The target was a DUF4189 domain-containing protein from Mycobacterium, possibly a single domain of a larger chain. The site was a patch of strands and loops bordered by helical residues, and the binder was a 121-residue nanobody. All structures and binding outcomes described here were computed, not measured.

Target sequence: MPLHSAEAHTHKPVAHADQGSIAVVRPVPPSTRYGAIAVADNGAIGKAWRHRSRTDADQAALRQCGSPGCKVVSRFIGCGAVAHDGSVYHGGIGSTRPAAEQNAMTRLGGGWIVTWACN

Starting nanobody, numbered sequentially rather than by an antibody scheme: QVQLVESGGGLVQAGGSLRLSCAASGYTSSIYAMGWFRQAPGKEREGVAAMILRNDITLYADSVKGRFTISRDKGKNTVYLQMDSLKPEDTATYYCAAKLGRGFGTAGFHWGQGTQVTVSS

Structure prediction before any mutation:
């Protein structure tokens, strides 16, 4: 099933003066999108992308994963990936799919790519 | 000590099939996963398929999904890679790997010697 969780939230303008000399006050466009990948040891996988909040992305990934043991292992703004080294899952993130996959493979070694997603 | 012996490689025409086998012997009770990597000349070694032995979860590279199937004999430390619809791009040395212990990444891997698969047009 394709994405069921793509719900747009209208962002309200943010008006904060955090510096006295330059106050950047403008409407914050809803440009940031959040994604997540959840996995369980039984092989269940859930992926979510293009959500307007981290909470929504996490919850959508967990719902798709659908198992009591599901945990979010990648929380991403660009791309996320998950790898398995024969013993455990490793999550990763990056600005591109190859970067996220490399990050998931970790600096400690390689393994097999399980899945990926991008916003 | 674990030893891995691959077999089943060879030359096959595009569209054909091969079945690779990997038999593990020695201290096999600590094997967590078995699977396959491949390496073509001038390319990095890449994971192709794996089976997590505790629960028979299978993993596949995107490039082989739907064409390759990893399996094993129940209760044995032998895994198989059925390779169907072979393409010239599948030409590589195929290495069996077994994950022993809790070493990180491939540091915990034992490797076979490799078996050549050549897919001709």
């Amino acid at each position: 099933m394709p994405l069921h969780s793509a719900e747009a939230h209208t962002h309200k303008p943010v008006a904060h003066a955090d510096q006295g000399s330059i106050a950047v006050v403008r409407p914050v466009p809803p440009s940031t999108r959040y994604g997540a990948i959840a996995v369980a040891d039984n092989g269940a996988i859930g992926k979510a992308w293009r959500h307007r909040s981290r909470t929504d992305a996490d919850q959508a990934a967990l719902r798709q994963c659908g198992s009591p043991g599901c945990k979010v292992v990648s929380r991403f703004i660009g791309c996320g990936a998950v790898a398995h080294d024969g013993s455990v899952y490793h999550g990763g993130i990056g600005s591109t799919r190859p970067a996220a996959e490399q990050n998931a493979m970790t600096r400690l070694g390689g393994g097999w790519i399980v899945t990926w997603a991008c916003n | 000590q674990v030893q891995l012996v691959e077999s089943g490689g060879g030359l096959v025409q595009a569209g054909g099939s091969l079945r690779l086998s990997c038999a593990a012997s020695g201290y096999t009770s600590s094997i967590y996963a078995m699977g396959w990597f491949r390496q073509a000349p001038g390319k990095e070694r890449e994971g192709v398929a794996a089976m997590i032995l505790r629960n028979d979860i299978t993993l596949y590279a995107d490039s082989v999904k739907g064409r390759f199937t990893i399996s094993r004999d129940k209760g044995k430390n032998t895994v198989y890679l059925q390779m169907d619809s072979l393409k010239p791009e599948d030409t590589a040395t195929y290495y069996c790997a077994a994950k022993l212990g809790r070493g990180f990444g491939t540091a915990g891997f034992h490797w076979g010697q490799g078996t050549q698969v050549t897919v001709s047009s």

In the starting model, the binder's framework met target Trp112, while its three variable loops, CDR1, CDR2 and CDR3, gathered around the target stretch from His84 to Ser87. Each mutant was made from the best design so far.

With L53F introduced into CDR2, the binder's predicted affinity rose. Neither leucine nor the larger, aromatic phenylalanine kept a steady contact with the target, so the contacts did not explain the gain. L53F was carried forward.

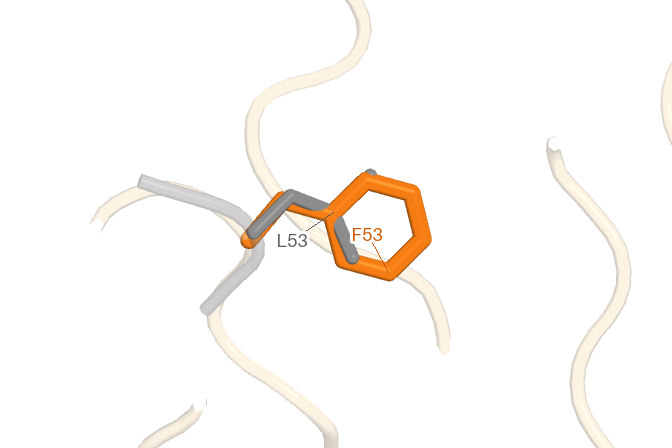
L53F, with no target residue near enough to draw; close-ups show the old side chain in gray, the new one in orange and target residues in blue. Throughout, dashed lines are the polar contacts of just the one model drawn; the text follows the consensus of the predictions, so the two can differ.

Against the best design so far, the mutant pairing Y32L in CDR1 with I52Q in CDR2 was predicted to bind far more weakly. Binder residue 32 only grazed the target either way. Ile52 had rested on target His84 and Gly86, whereas glutamine kept only His84. A polar amide may have suited this spot poorly, though the two mutations were not separated.

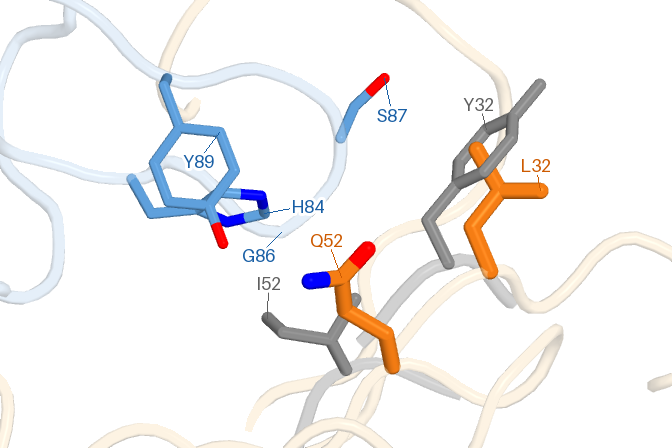
I52Q and Y32L beside target His84, Gly86, Ser87 and Tyr89.

Y32E and A33F, both in CDR1, greatly weakened predicted binding. The mutant could not be placed reliably, leaving its contacts unknown. Binder Ala33 had sat against target Gly86, and because glycine lets a neighbour approach its backbone closely, there may have been little room for a ring.

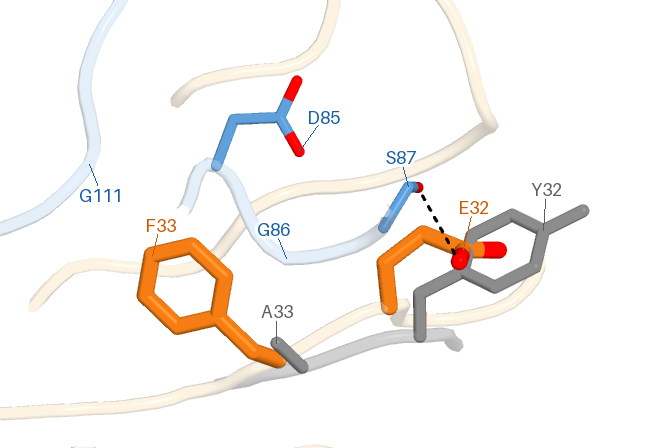
A33F and Y32E with target Asp85, Gly86, Ser87 and Gly111.

Adding F109K to CDR3 was expected to make binding much weaker. Binder Phe109 had lain against target Asp85 and Trp112, and the lysine mutant had no dependable bound structure. A positive charge near an aspartate can look attractive, but it apparently could not replace the ring's packing.

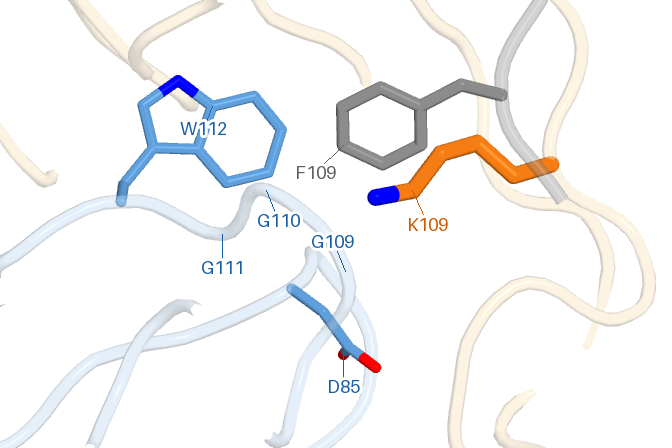
F109K with target Asp85 and Gly109 through Trp112.

With G103R and F109L in CDR3, modelled affinity fell. Binder Arg103 merely brushed target Asp85, as glycine had. Leu109 lost target Asp85 and hardly reached Trp112, although binder Phe104 gained contact with target His90. Losing the ring at 109 was again a plausible cause.

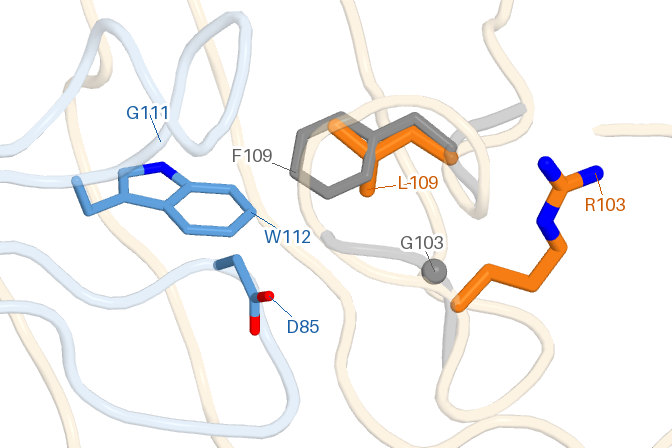
F109L and G103R near target Asp85, Gly111 and Trp112.

The mutant with Y32F in CDR1 and K99F in CDR3 was predicted to bind far more weakly than the best design so far, and its placement was uncertain. Binder Lys99 had formed a salt bridge with target Asp85 and leaned on Gly86. Phenylalanine cannot pair charges, which probably mattered more than removing the hydroxyl from the lightly engaged binder Tyr32.

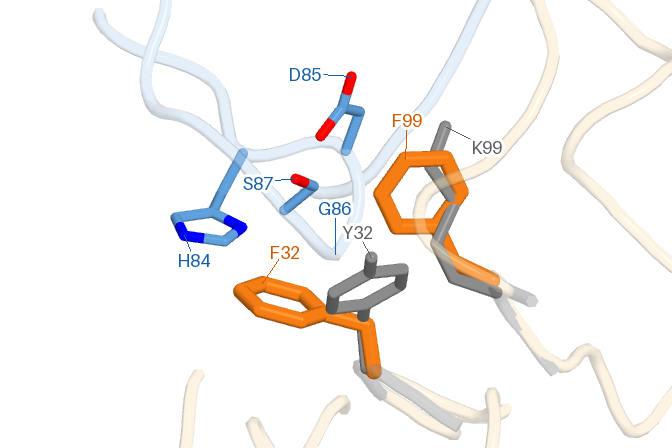
K99F and Y32F laid onto the earlier design's pose, with target His84 through Ser87.

I57V in CDR2 and T106S in CDR3 sharply weakened computed binding, leaving no trustworthy pose. Binder Ile57 had covered target Asn42 and Gly43, while Thr106 had hydrogen-bonded to the backbone of target Gly109 and touched Gly110. Each mutation removed just one carbon, and this pair alone could not show which loss mattered.

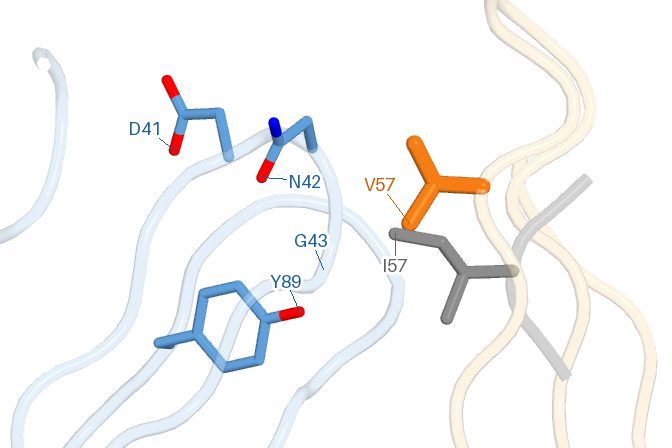
I57V with target Asp41, Asn42, Gly43 and Tyr89.

Adding A33Y to CDR1 and F109Y to CDR3 was expected to make binding much weaker. No reliable complex emerged. One tyrosine may have crowded target Gly86, and the other may have pushed a hydroxyl into the packing against target Asp85 and Trp112. L53F remained the only mutation retained.

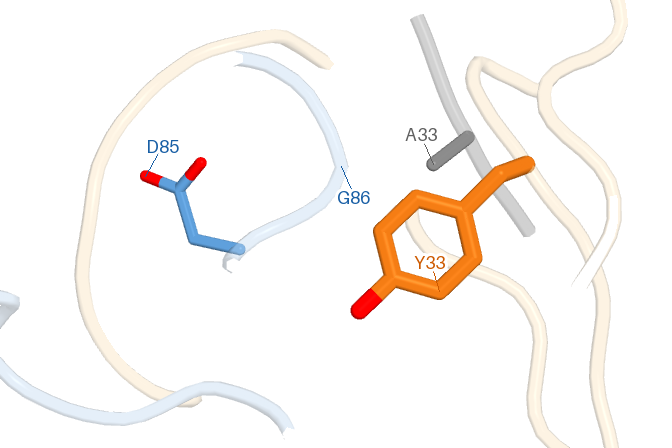
A33Y beside target Asp85 and Gly86.

With I52L and L59I introduced into CDR2, predicted affinity rose. Binder residue 52 still met target His84 and Gly86, and residue 59 still met target His84 and Val114. Leucine and isoleucine differ only in where they branch, so the pair may have fitted the same surface more snugly. Both were carried forward.

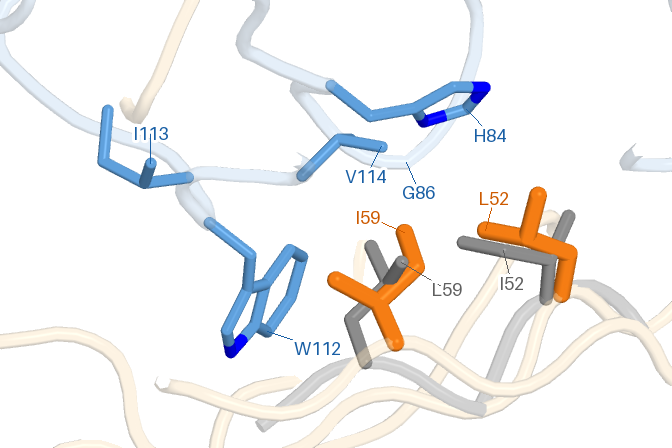
I52L and L59I with target His84, Gly86 and Trp112 through Val114.

Compared with this new best design, the CDR1 mutant G35M was predicted to bind far more weakly. Glycine had grazed target Trp112, and methionine added only a light touch on Gly86. Binder Trp36 and Ala49 lost their backbone hydrogen bonds to target Trp112, and binder Phe37 left target Gly111. The added bulk seemed to pry the framework away, and new contacts from binder Ile59 and Asp62 did not compensate.

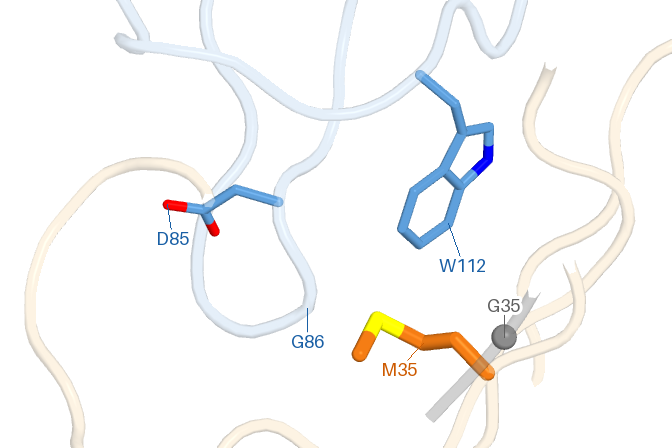
G35M with target Asp85, Gly86 and Trp112.

The reversion L52I, together with T106S, greatly weakened modelled binding. The binder shifted: Ile52 kept target His84 but lost Gly86, and binder Lys99 no longer packed against target Asp85. Thr106 had shared a backbone hydrogen bond with target Leu108 and rested on Gly110, whereas serine only skimmed that stretch. This second setback involving T106S suggested, without proving, that threonine's methyl helped seat CDR3.

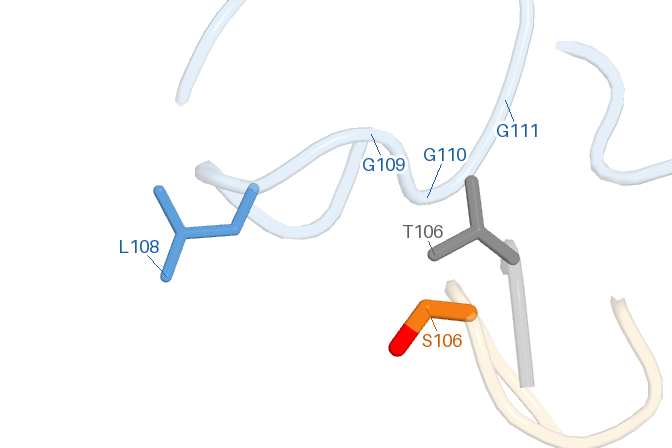
T106S beside target Leu108 through Gly111.

Adding Y32L and I59V was expected to make binding weaker. Binder Leu32 settled against target Ser87, but Val59 kept only target Val114, losing His84, and binder Leu52 came off target Gly86. Valine may have been too short to span both strand residues.

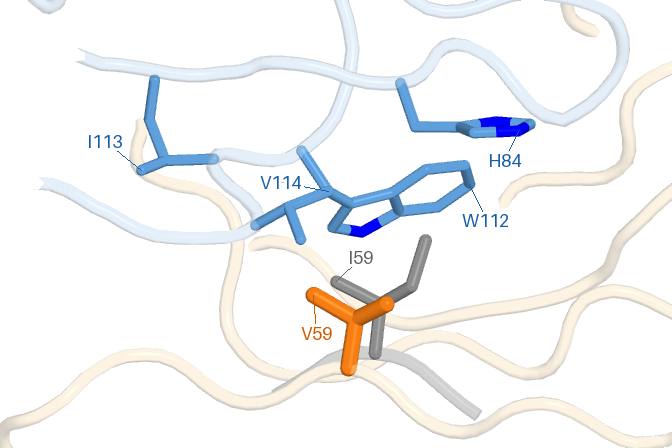
I59V with target His84 and Trp112 through Val114.

With G35H in CDR1, computed affinity fell steeply, and the binder could not be positioned with confidence. Histidine, like methionine, put a large side chain where glycine had lain close to target Trp112, suggesting that this space needed to stay open.

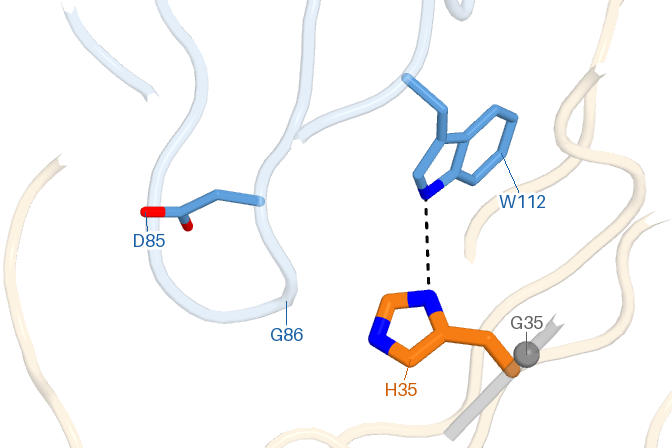
G35H near target Asp85, Gly86 and Trp112.

The CDR3 mutant G105R and the best design so far were predicted to bind about equally. Glycine's backbone hydrogen bond to target Asp85 gave way to a glancing contact with target Leu108. Binder Thr106 lost its packing on target Gly110, while binder Ile59 gained target Trp112. These changes may have cancelled out, and G105R was not kept.

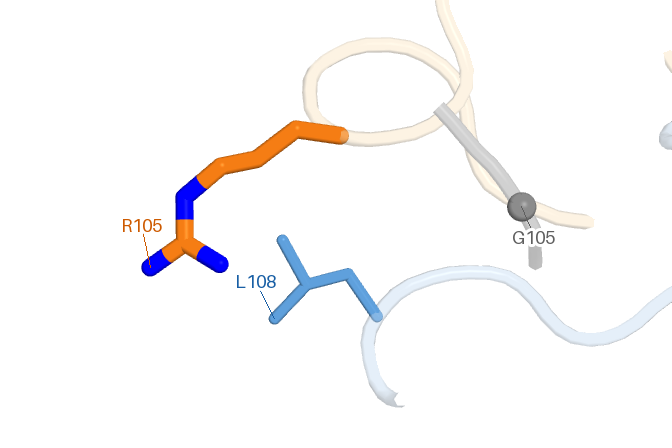
G105R beside target Leu108, with the old binder laid onto the new pose.

Y32L and I57F left predicted binding essentially unchanged. Binder Leu32 brushed target Gly86 and Ser87 as tyrosine had, and Phe57 kept target Gly43 but lost Asn42. The ring appeared to be tolerated without adding anything, and neither mutation was retained.

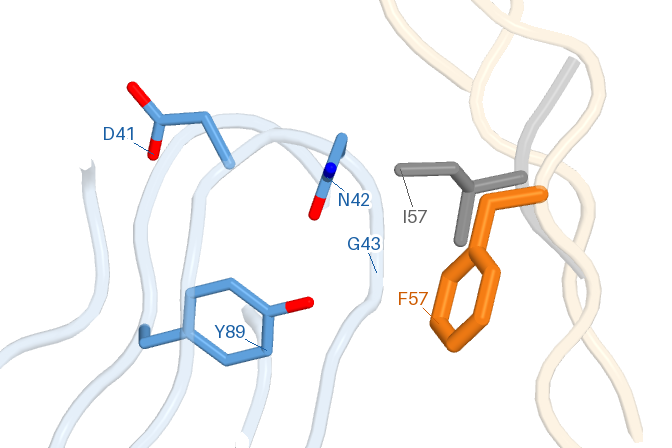
I57F with target Asp41, Asn42, Gly43 and Tyr89.

Adding A33G to CDR1 and G105E to CDR3 was expected to make binding far weaker, and the model gave no credible placement. A33G removed the methyl that had touched target Gly86. G105E put a negative charge where the binder's backbone had bonded to the acidic target Asp85. Lost packing, repulsion or both could have been responsible.

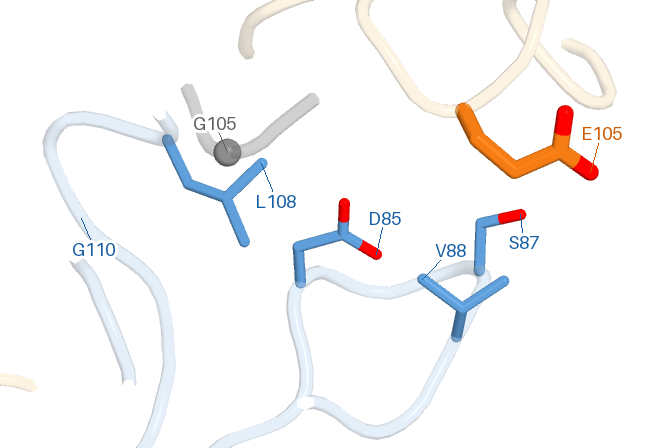
G105E laid onto the earlier design's pose, with target Asp85, Ser87, Val88, Leu108 and Gly110.

With Y32K in CDR1 and I57V in CDR2, predicted affinity rose. Binder Lys32 hydrogen-bonded to target Ser87, which tyrosine had only grazed, and Val57 preserved the packing on target Asn42 and Gly43. Binder Arg54 also gained a salt bridge with target Asp41. The new polar contacts plausibly helped, though neither mutation could be credited alone. Both were carried forward, and their success further implicated T106S in the earlier pairing with I57V.

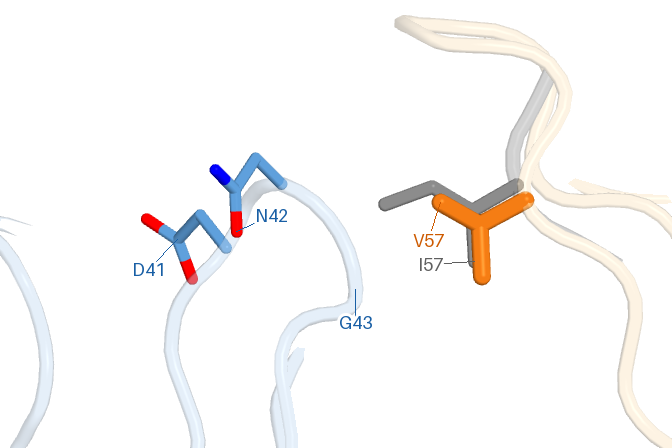
I57V beside target Asp41, Asn42 and Gly43.

Against that design, the mutant with L52V and F109L was predicted to bind much more weakly. Binder Val52 scarcely reached target His84 and Gly86, and Leu109 held target Trp112 but lost Asp85. Shrinking both side chains probably left the centre of the interface loosely filled.

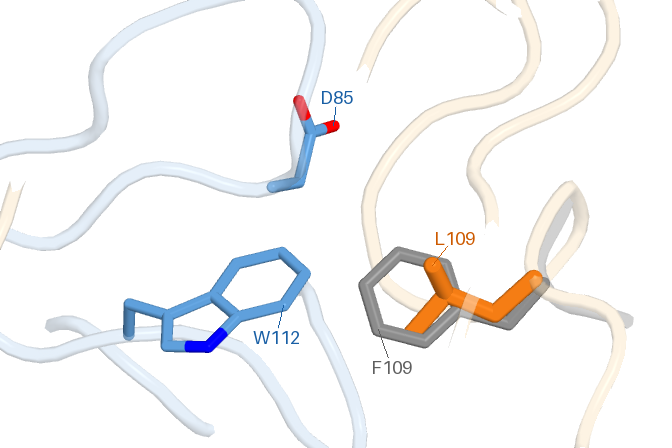
F109L with target Asp85 and Trp112.

L52Y and T106W greatly weakened computed binding. Binder Tyr52 kept its packing and added a hydrogen bond to target His84, while Trp106 spread onto target Met105 and Gly111 but lost the backbone bond to Leu108. Although binder Ala33 and Phe109 found new partners, Ala33 and Lys99 came off target Gly86, and binder Phe37 off target Gly111. The large rings seemed to make new contacts at the expense of more useful ones, and both were dropped.

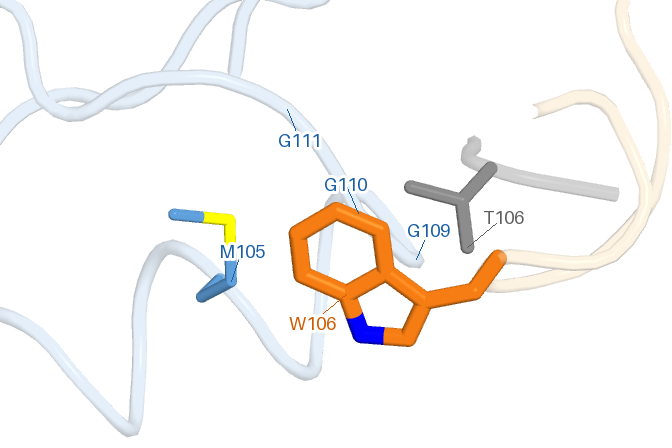
T106W with target Met105, Gly109, Gly110 and Gly111.

The best design overall carried Y32K, I52L, L53F, I57V and L59I. It had a confidently modelled interface and was predicted to bind far more tightly than the starting nanobody.

Final sequence: QVQLVESGGGLVQAGGSLRLSCAASGYTSSIKAMGWFRQAPGKEREGVAAMLFRNDVTIYADSVKGRFTISRDKGKNTVYLQMDSLKPEDTATYYCAAKLGRGFGTAGFHWGQGTQVTVSS

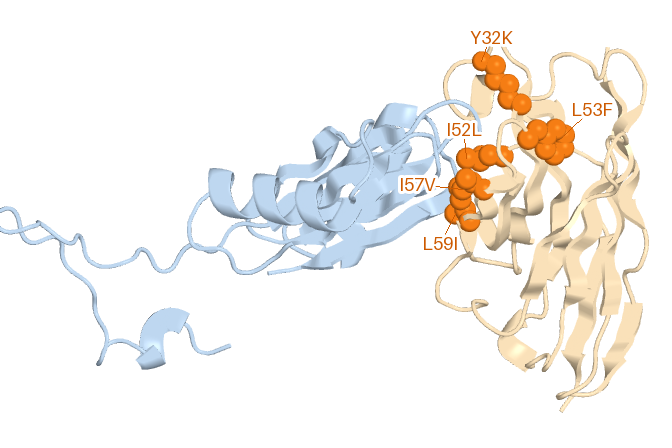
The final complex, with the target in pale blue, the binder in pale orange and side chains that differ from the start as orange spheres.

Taken together, the predictions favored a close fit around target His84, Asp85, Gly86 and Trp112. In the binder's CDR3, that meant a positive Lys99 for the salt bridge, an aromatic Phe109 for packing, and Thr106 along the target's glycine-rich loop. In CDR2 they favored medium aliphatic side chains, Leu52 and Ile59, against target His84, and Phe53 for reasons the contacts did not reveal. Binder Lys32 and Val57 were favored as a pair, accompanied by polar contacts to target Ser87 and Asp41.

The predictions also favored keeping binder Ala33 and Gly35, along with the framework's hydrogen bonds to target Trp112. The clearest changes to avoid were bulk at binder position 35 and lysine at 109, each tested alone. Paired mutations argued more tentatively against rings or glycine at 33, polar or shorter side chains at 52, valine at 59, and serine or tryptophan at 106.